The target is a HIT family protein from Sphingomonas, or possibly one domain of it: MMMKRIGLIASMTLLAGCATIPAPRVTPAAQAQALIPGSYEQNNIFAKIIRGEASAARVYEDDAVVAFMDIQPVERGHVLVISKTSKARNLLEIDLADLDKIMAVARRVGQAQMKALGANGFSIEQNNAYGQTVFHLHVHVIPRYRGQPWGEKGGPRQTVEQLTPDAERIKAELPAN

The starting design is a minibinder of 75 residues: MSDEERILFALRYELGVLAADDPDDSPIDEAVESLEEIIKSGITYAEFYNPKLNVIIRYRKEGNLYYFDVEKLKR

Predicted complex (target, then binder):
Amino acid sequence: MMMKRIGLIASMTLLAGCATIPAPRVTPAAQAQALIPGSYEQNNIFAKIIRGEASAARVYEDDAVVAFMDIQPVERGHVLVISKTSKARNLLEIDLADLDKIMAVARRVGQAQMKALGANGFSIEQNNAYGQTVFHLHVHVIPRYRGQPWGEKGGPRQTVEQLTPDAERIKAELPAN
Amino acid sequence: MSDEERILFALRYELGVLAADDPDDSPIDEAVESLEEIIKSGITYAEFYNPKLNVIIRYRKEGNLYYFDVEKLKR
Repeated sequence: MMMKRIGLIASMTLLAGCATIPAPRVTPAAQAQALIPGSYEQNNIFAKIIRGEASAARVYEDDAVVAFMDIQPVERGHVLVISKTSKARNLLEIDLADLDKIMAVARRVGQAQMKALGANGFSIEQNNAYGQTVFHLHVHVIPRYRGQPWGEKGGPRQTVEQLTPDAERIKAELPAN
Repeated sequence: MSDEERILFALRYELGVLAADDPDDSPIDEAVESLEEIIKSGITYAEFYNPKLNVIIRYRKEGNLYYFDVEKLKR
């Protein structure tokens, strides 16, 4: 049985000796763990999308990255971009090389949203710990439309069928690498 | 958002993705409402089945930490 959790634990190993006991060295990864405790949950919903165990209206996919439509879009055409190969939950944990691959795709998605959907720009949003719903690092690429209210919250749930026309429009306009 | 609200939002989102091919929100609403009632009741462990989504939802509270798991059953 696997449970989703909102909090976490930390641990430390201490070695005893005759004179003094040196404090454990805190690595950059251990420093990040102390600030945002927890571990990657193998069956989180984005991991299920990656493994094909949940459906998504996909916009882009290669060996390292997948982009798909958010089912509760902040704006029409809202896309999520995630790593397929990194188990990083947040920005503190991710290898910069993996983040680079995500952001390269996010750039292409933003351009495609402007061309395909007539967006006048786009926002990038990435949340860490508090404010983060799924603990698999995801970059929001949110199209923005002149003259419309600025959306801040996810909208009504959409089905893959409802999202597919825009996913195909964005996919068709993805610029080459 | 309270921790209780966060777990309800997280459950709603996960069920929404699992049901991404079905426009009917009523089983998602029902499941989220059931968990909300469980949390309000003070029960610290529950397991319940949603037949429309074909999932088992498991909930556990340990101190101030909330956990849930969704198992999609094969058909």

The site joins a hydrophobic patch on the target (I45, F46, I49 and I71), bordered by K48, D70 and Q72, to two loop regions, Y130 to F135 and R157 to V160. The binder lays its first helix across this surface, with Y13, V17 and L18 on the patch and R6 and F9 against the first loop region. The end of that helix, the following loop and the second helix gather around the target's R157. Every structure and binding effect described here is computed rather than measured.

The first round makes A20->Y and D69->L. The thing to know about this pair is that it leaves the predicted interaction with the target essentially alone. The binder's loop residue 20 keeps its backbone hydrogen bond to the target's V160, and the new ring rests against V160 and S55, while position 69, in the third strand, stays out of lasting contact. There is evidently room for a tyrosine, but the pair gains nothing and is not kept.

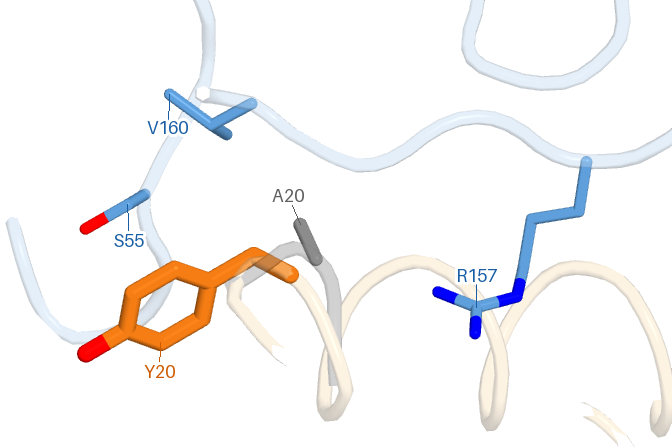
A20->Y beside the target's S55, R157 and V160, with the old side chain in gray, the new one in orange and target residues in blue. Each close-up shows one of several predicted models, with close polar atoms joined by dashes; the text follows the consensus of the predictions, so the two can differ.

If the second round's D3->E and Y49->E go ahead, the starting design is predicted to be outperformed as a binder. Neither position, in the first helix and first strand respectively, holds a contact with the target before or after, so the effect is presumably indirect. Elsewhere, the binder's R6 trades the target's Y130 for F135, Y13 leaves the target's F46, and D21 gains a hydrogen bond to the backbone of the target's V160. Both mutations are carried forward.

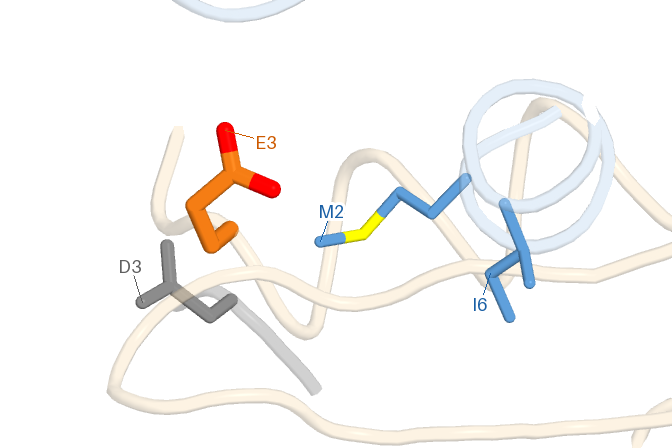
D3->E, shown with the target's M2 and I6.

In the third round, D22->E and D25->E, placed in the best design so far, leave predicted binding about where it was. The binder settles somewhat differently, but residue 22 still bonds to the target's R157 through its backbone, and residue 25 keeps its salt bridge while also lying against that arginine. Preserving the charge seems to matter more than side-chain length. The aspartates stay.

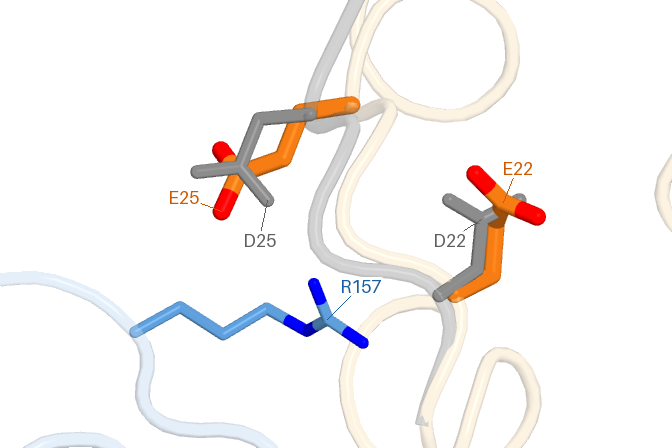
D22->E and D25->E with the target's R157.

The fourth round, A19->Y with A20->T, leaves the design a weaker binder in the prediction. At the end of the first helix, Y19 forms a backbone hydrogen bond to the target's R157, which alanine only grazed, and T20 exchanges its own bond to R157 for one to the target's V160. The binder moves, and its D21 loses hydrogen bonds to the backbone of the target's V160 and E161. That loss may outweigh the new contacts, and the pair is dropped.

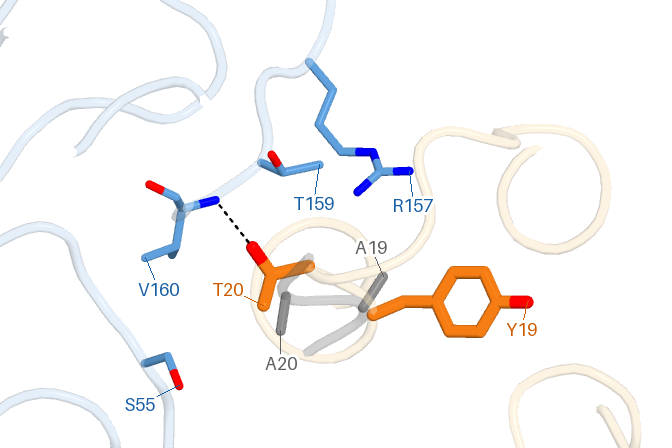
A19->Y and A20->T among the target's S55, R157, T159 and V160.

For the fifth round, the calculations indicate that D24->R and L65->I are roughly neutral toward complex formation. The binder's loop residue 24 gains a backbone hydrogen bond to the target's R157 as A20 loses one, and isoleucine in the third strand covers the target's P37 as leucine did. The binder's R60 and Y67 also reach the target's E41, with no net benefit. Neither mutation is retained.

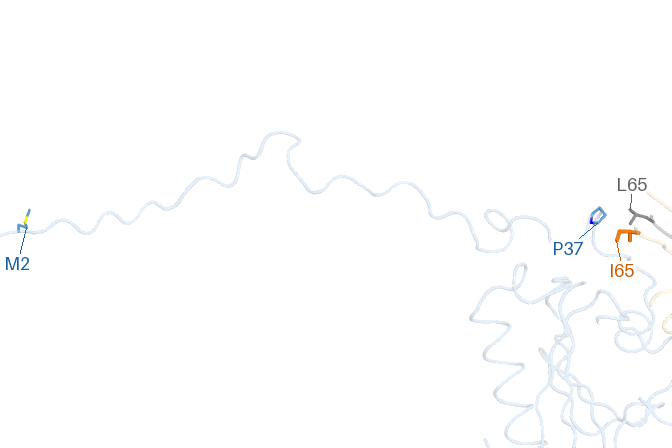
L65->I with the target's M2 and P37.

The sixth round brings A10->M and Y67->G, and predicted binding deteriorates. Methionine in the first helix leans on the target's T133, which alanine scarcely reached, while position 67 has no persistent contact in either form. The binder sits differently, and the contacts do not explain the loss. Glycine may destabilize the third strand, as it often does in sheets, but the two effects cannot be separated, and both mutations are discarded.

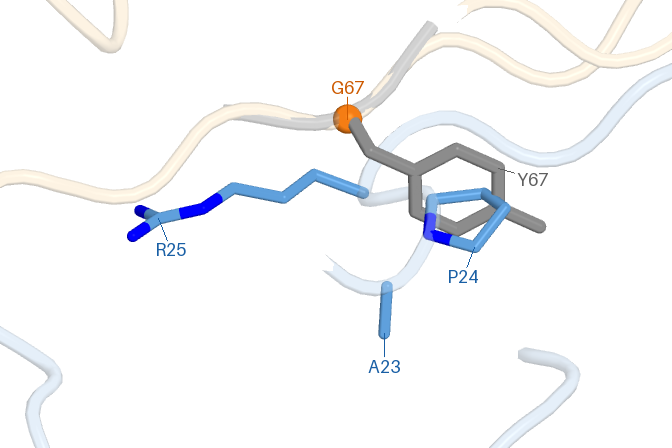
Y67->G with the target's A23, P24 and R25, the old binder laid onto the new pose.

The seventh round makes E14->H and S26->G, a pair that strengthens the predicted interaction. In the first helix, E14 lay against the target's I45 and formed a salt bridge with K48. With the binder repositioned, histidine hydrogen bonds to that lysine and lies against N44, I45 and K48 together. A flat, polar ring plausibly suits this border of the hydrophobic patch, although G26, in the second helix and away from the target, may contribute indirectly. Both join the best design so far.

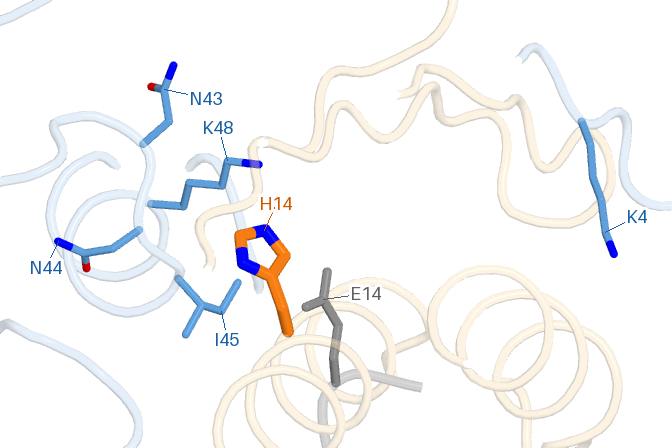
E14->H beside the target's N43, N44, I45 and K48.

If the eighth round's P23->A and K52->F go ahead, the best design so far is expected to be about matched. Both are loop positions in the binder. Residue 23 only brushes the target's R157 and T159 as either proline or alanine, and residue 52 stays clear of the interface, so little changes and neither is adopted.

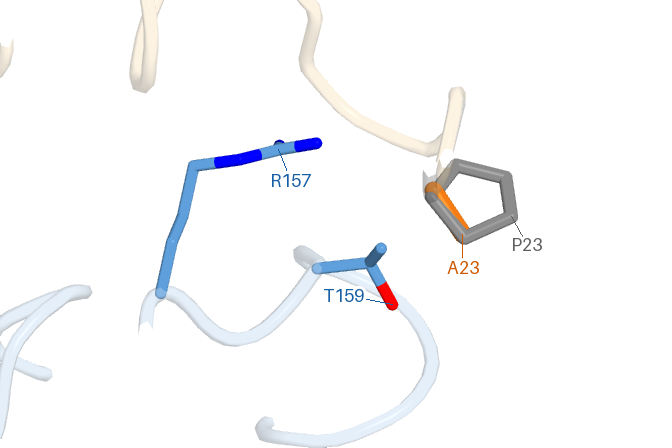
P23->A near the target's R157 and T159.

In the ninth round, Y13->F and E47->V shift predicted binding sharply for the worse. The binder's Y13 lay against the target's D70, I71 and Q72, hydrogen bonding to D70 and to the backbone of I71. Phenylalanine has no hydroxyl, loses both bonds and sits instead against the hydrophobic I45, F46 and I71. The binder's D21 also loses its hold on the target's backbone. Since position 47, in the first strand, makes no lasting contact, the missing hydroxyl is the likeliest cause, though it is not tested alone. The pair is rejected.

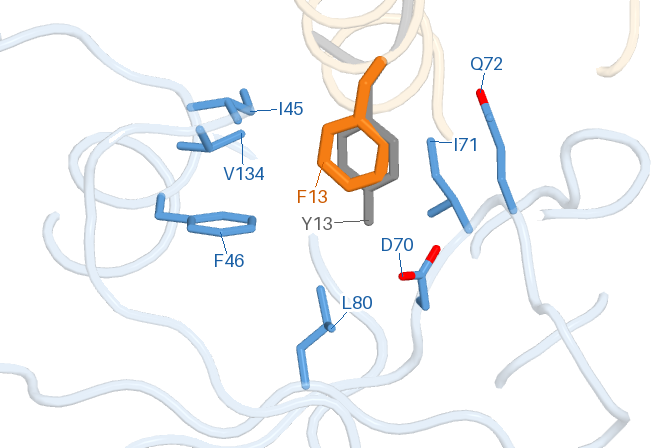
Y13->F among the target's I45, F46, D70, I71 and Q72.

The tenth round, D24->E with E71->N, leaves the design a weaker predicted binder. The binder's E24 gains a backbone hydrogen bond to the target's R157, and N71, in the third strand, comes just within reach of the target's N43. Meanwhile the binder's Y13 and D21 lose their bonds to the backbone of the target's I71 and V160, respectively. Arginine at 24 made the same new bond without a net penalty, so these more distant losses are the better explanation. Neither mutation is kept.

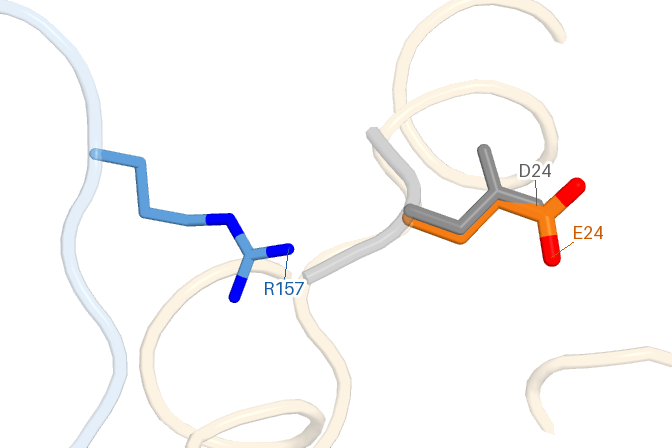
D24->E with the target's R157.

In the eleventh round, the calculations indicate that R6->K and H14->R strongly disfavor complex formation. The binder's R6 had rested on the target's Q132, T133 and F135 and bonded to the backbone of T133, while H14 held the edge at N44, I45 and K48. The variant cannot be placed reliably on the target, so its contacts are unknown. Lysine lacks arginine's flat, multiply bonding tip, and arginine at 14 would bring positive charge near the target's K48. Either could be responsible, and both are discarded.

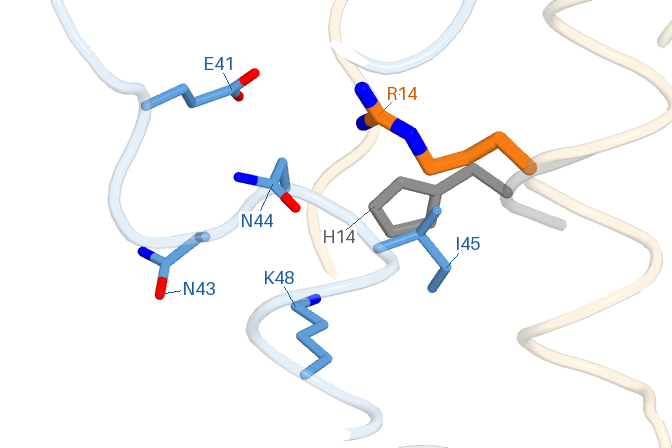
H14->R near the target's E41, N43, N44, I45 and K48.

The twelfth round brings Y45->V and V70->Y, and predicted binding falls. In the first strand, V45 newly meets the target's L8 and I9. In the third, V70 had made a backbone hydrogen bond to the target's K48, whereas tyrosine merely skims I45. The binder is displaced, its R6 leaving the target's Q132 and F135 and its Y13 losing the bond to I71. The new hydrophobic contact apparently does not repay these losses, and the pair is dropped.

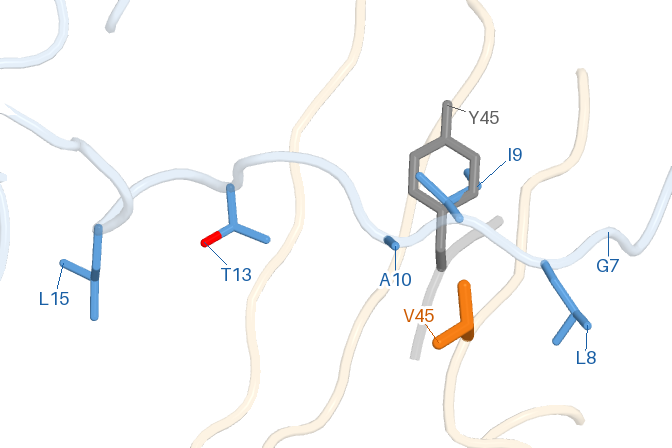
Y45->V near the target's L8, I9 and neighboring residues.

The thirteenth round makes R6->Q and E49->V, which together weaken the predicted interaction. Glutamine gives up the arginine's contacts with the target's Q132, T133 and F135, lying against Y130 and bonding to the backbone of G131 instead. Binder position 49 remains off the interface, but the binder moves and its Y13 again loses the bond to the target's I71. The result fits a preference for arginine at 6, although it also removes a glutamate introduced in an earlier gain. Neither change is carried forward.

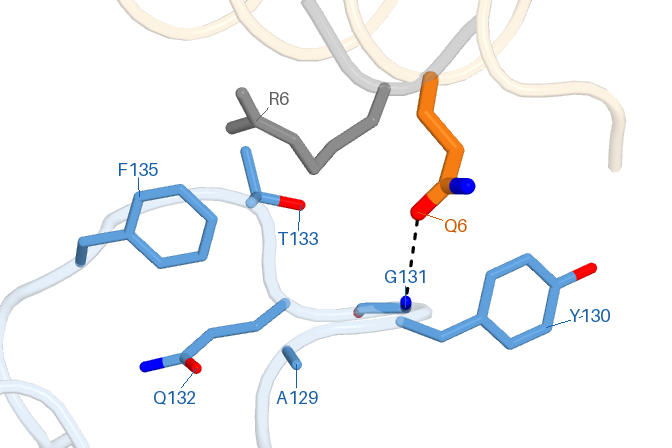
R6->Q along the target's Y130, G131, Q132, T133 and F135.

If the fourteenth round's A20->S and A46->K go ahead, the best design so far is again about matched in predicted binding. The binder's residue 20 keeps its hydrogen bond to the target's R157, which uses the backbone and so needs no particular side chain. Position 46, in the first strand, stays out of contact. Both alanines remain.

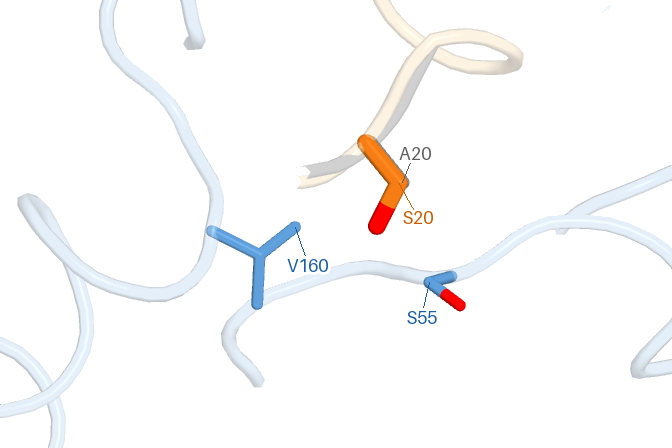
A20->S near the target's S55 and V160.

In the fifteenth round, F9->A and N50->Q shift predicted binding favorably. The binder's F9 lay against the target's Q72 and T133, whereas alanine hardly reaches T133, and position 50, in the first strand, has no lasting contact either way. Elsewhere, the binder's Y13 gains the target's F46, and Y67 gains the target's E41. Removing a bulky ring from between polar residues may let the helix seat better, but the credit belongs to the pair. Both are carried forward.

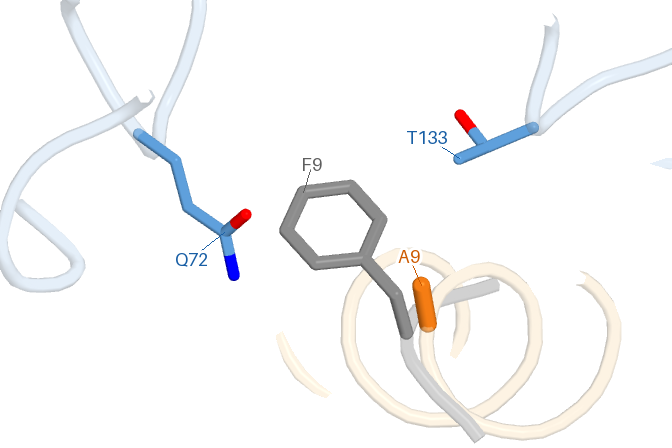
F9->A beside the target's Q72 and T133.

The sixteenth round, R12->V with Y13->P, leaves the design a far weaker binder by prediction. The binder's R12 only grazed the target's Q72, but Y13 touched F46, D70, I71 and Q72 and hydrogen bonded to D70 and I71. No dependable placement is found for the variant. Proline removes both ring and hydroxyl and tends to break helices, so it is the more probable cause. The pair is rejected.

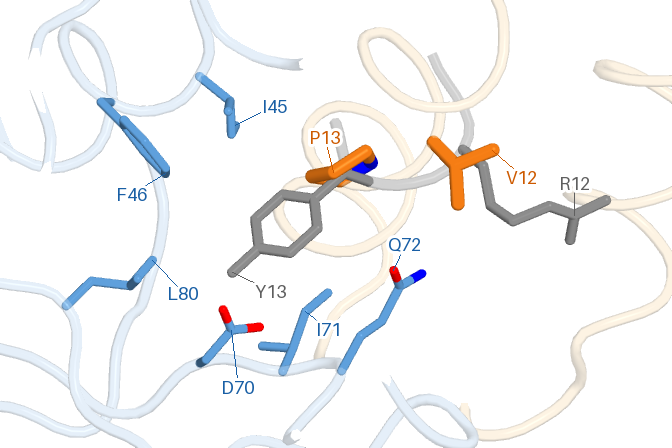
R12->V and Y13->P with the target's F46, D70, I71 and Q72, the variant laid onto the earlier design's pose.

The best design overall comes from the fifteenth round and carries D3->E, F9->A, E14->H, S26->G, Y49->E and N50->Q. It is predicted to bind far better than the starting design, with a confidently modelled interface. Its sequence is: MSEEERILAALRYHLGVLAADDPDDGPIDEAVESLEEIIKSGITYAEFEQPKLNVIIRYRKEGNLYYFDVEKLKR

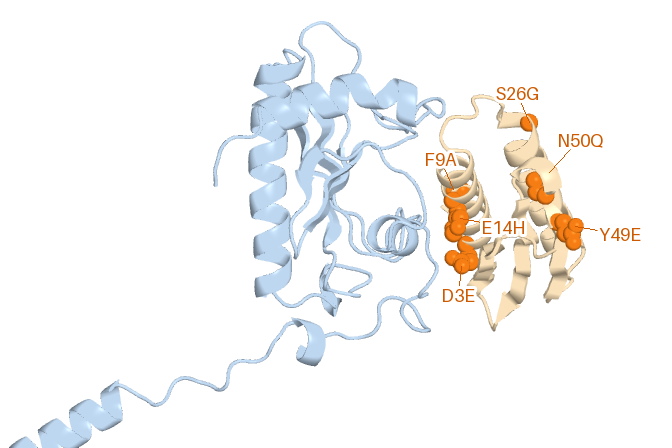
The whole final complex, with the target in pale blue, the binder in pale orange and the side chains that differ from the start as orange spheres.

The predictions favor a binder whose first helix carries the interface, though paired mutations make each individual preference an inference. Position 13 is best served by tyrosine, whose ring and hydroxyl suit the mixed surface at the target's F46, D70 and I71. Position 6 favors arginine against the target's Q132 to F135, position 14 favors histidine beside the target's I45 and K48, and position 9 can be small. The binder's V17 and L18, never varied, supply hydrophobic cover for the target's I45 and its surroundings. Beyond the helix, the favored designs keep D21 bonded to the backbone of the target's V160 and E161, an acidic residue at 25 paired with the target's R157, and V70 with its backbone bonded to the target's K48. Binder positions 20, 22 and 23 tolerate some variety.

The predictions argue against removing the hydroxyl or introducing proline at binder position 13, replacing R6, and combining lysine at 6 with arginine at 14. They also disfavor new peripheral contacts that come at the cost of the hydrogen bonds made by the binder's Y13 and D21.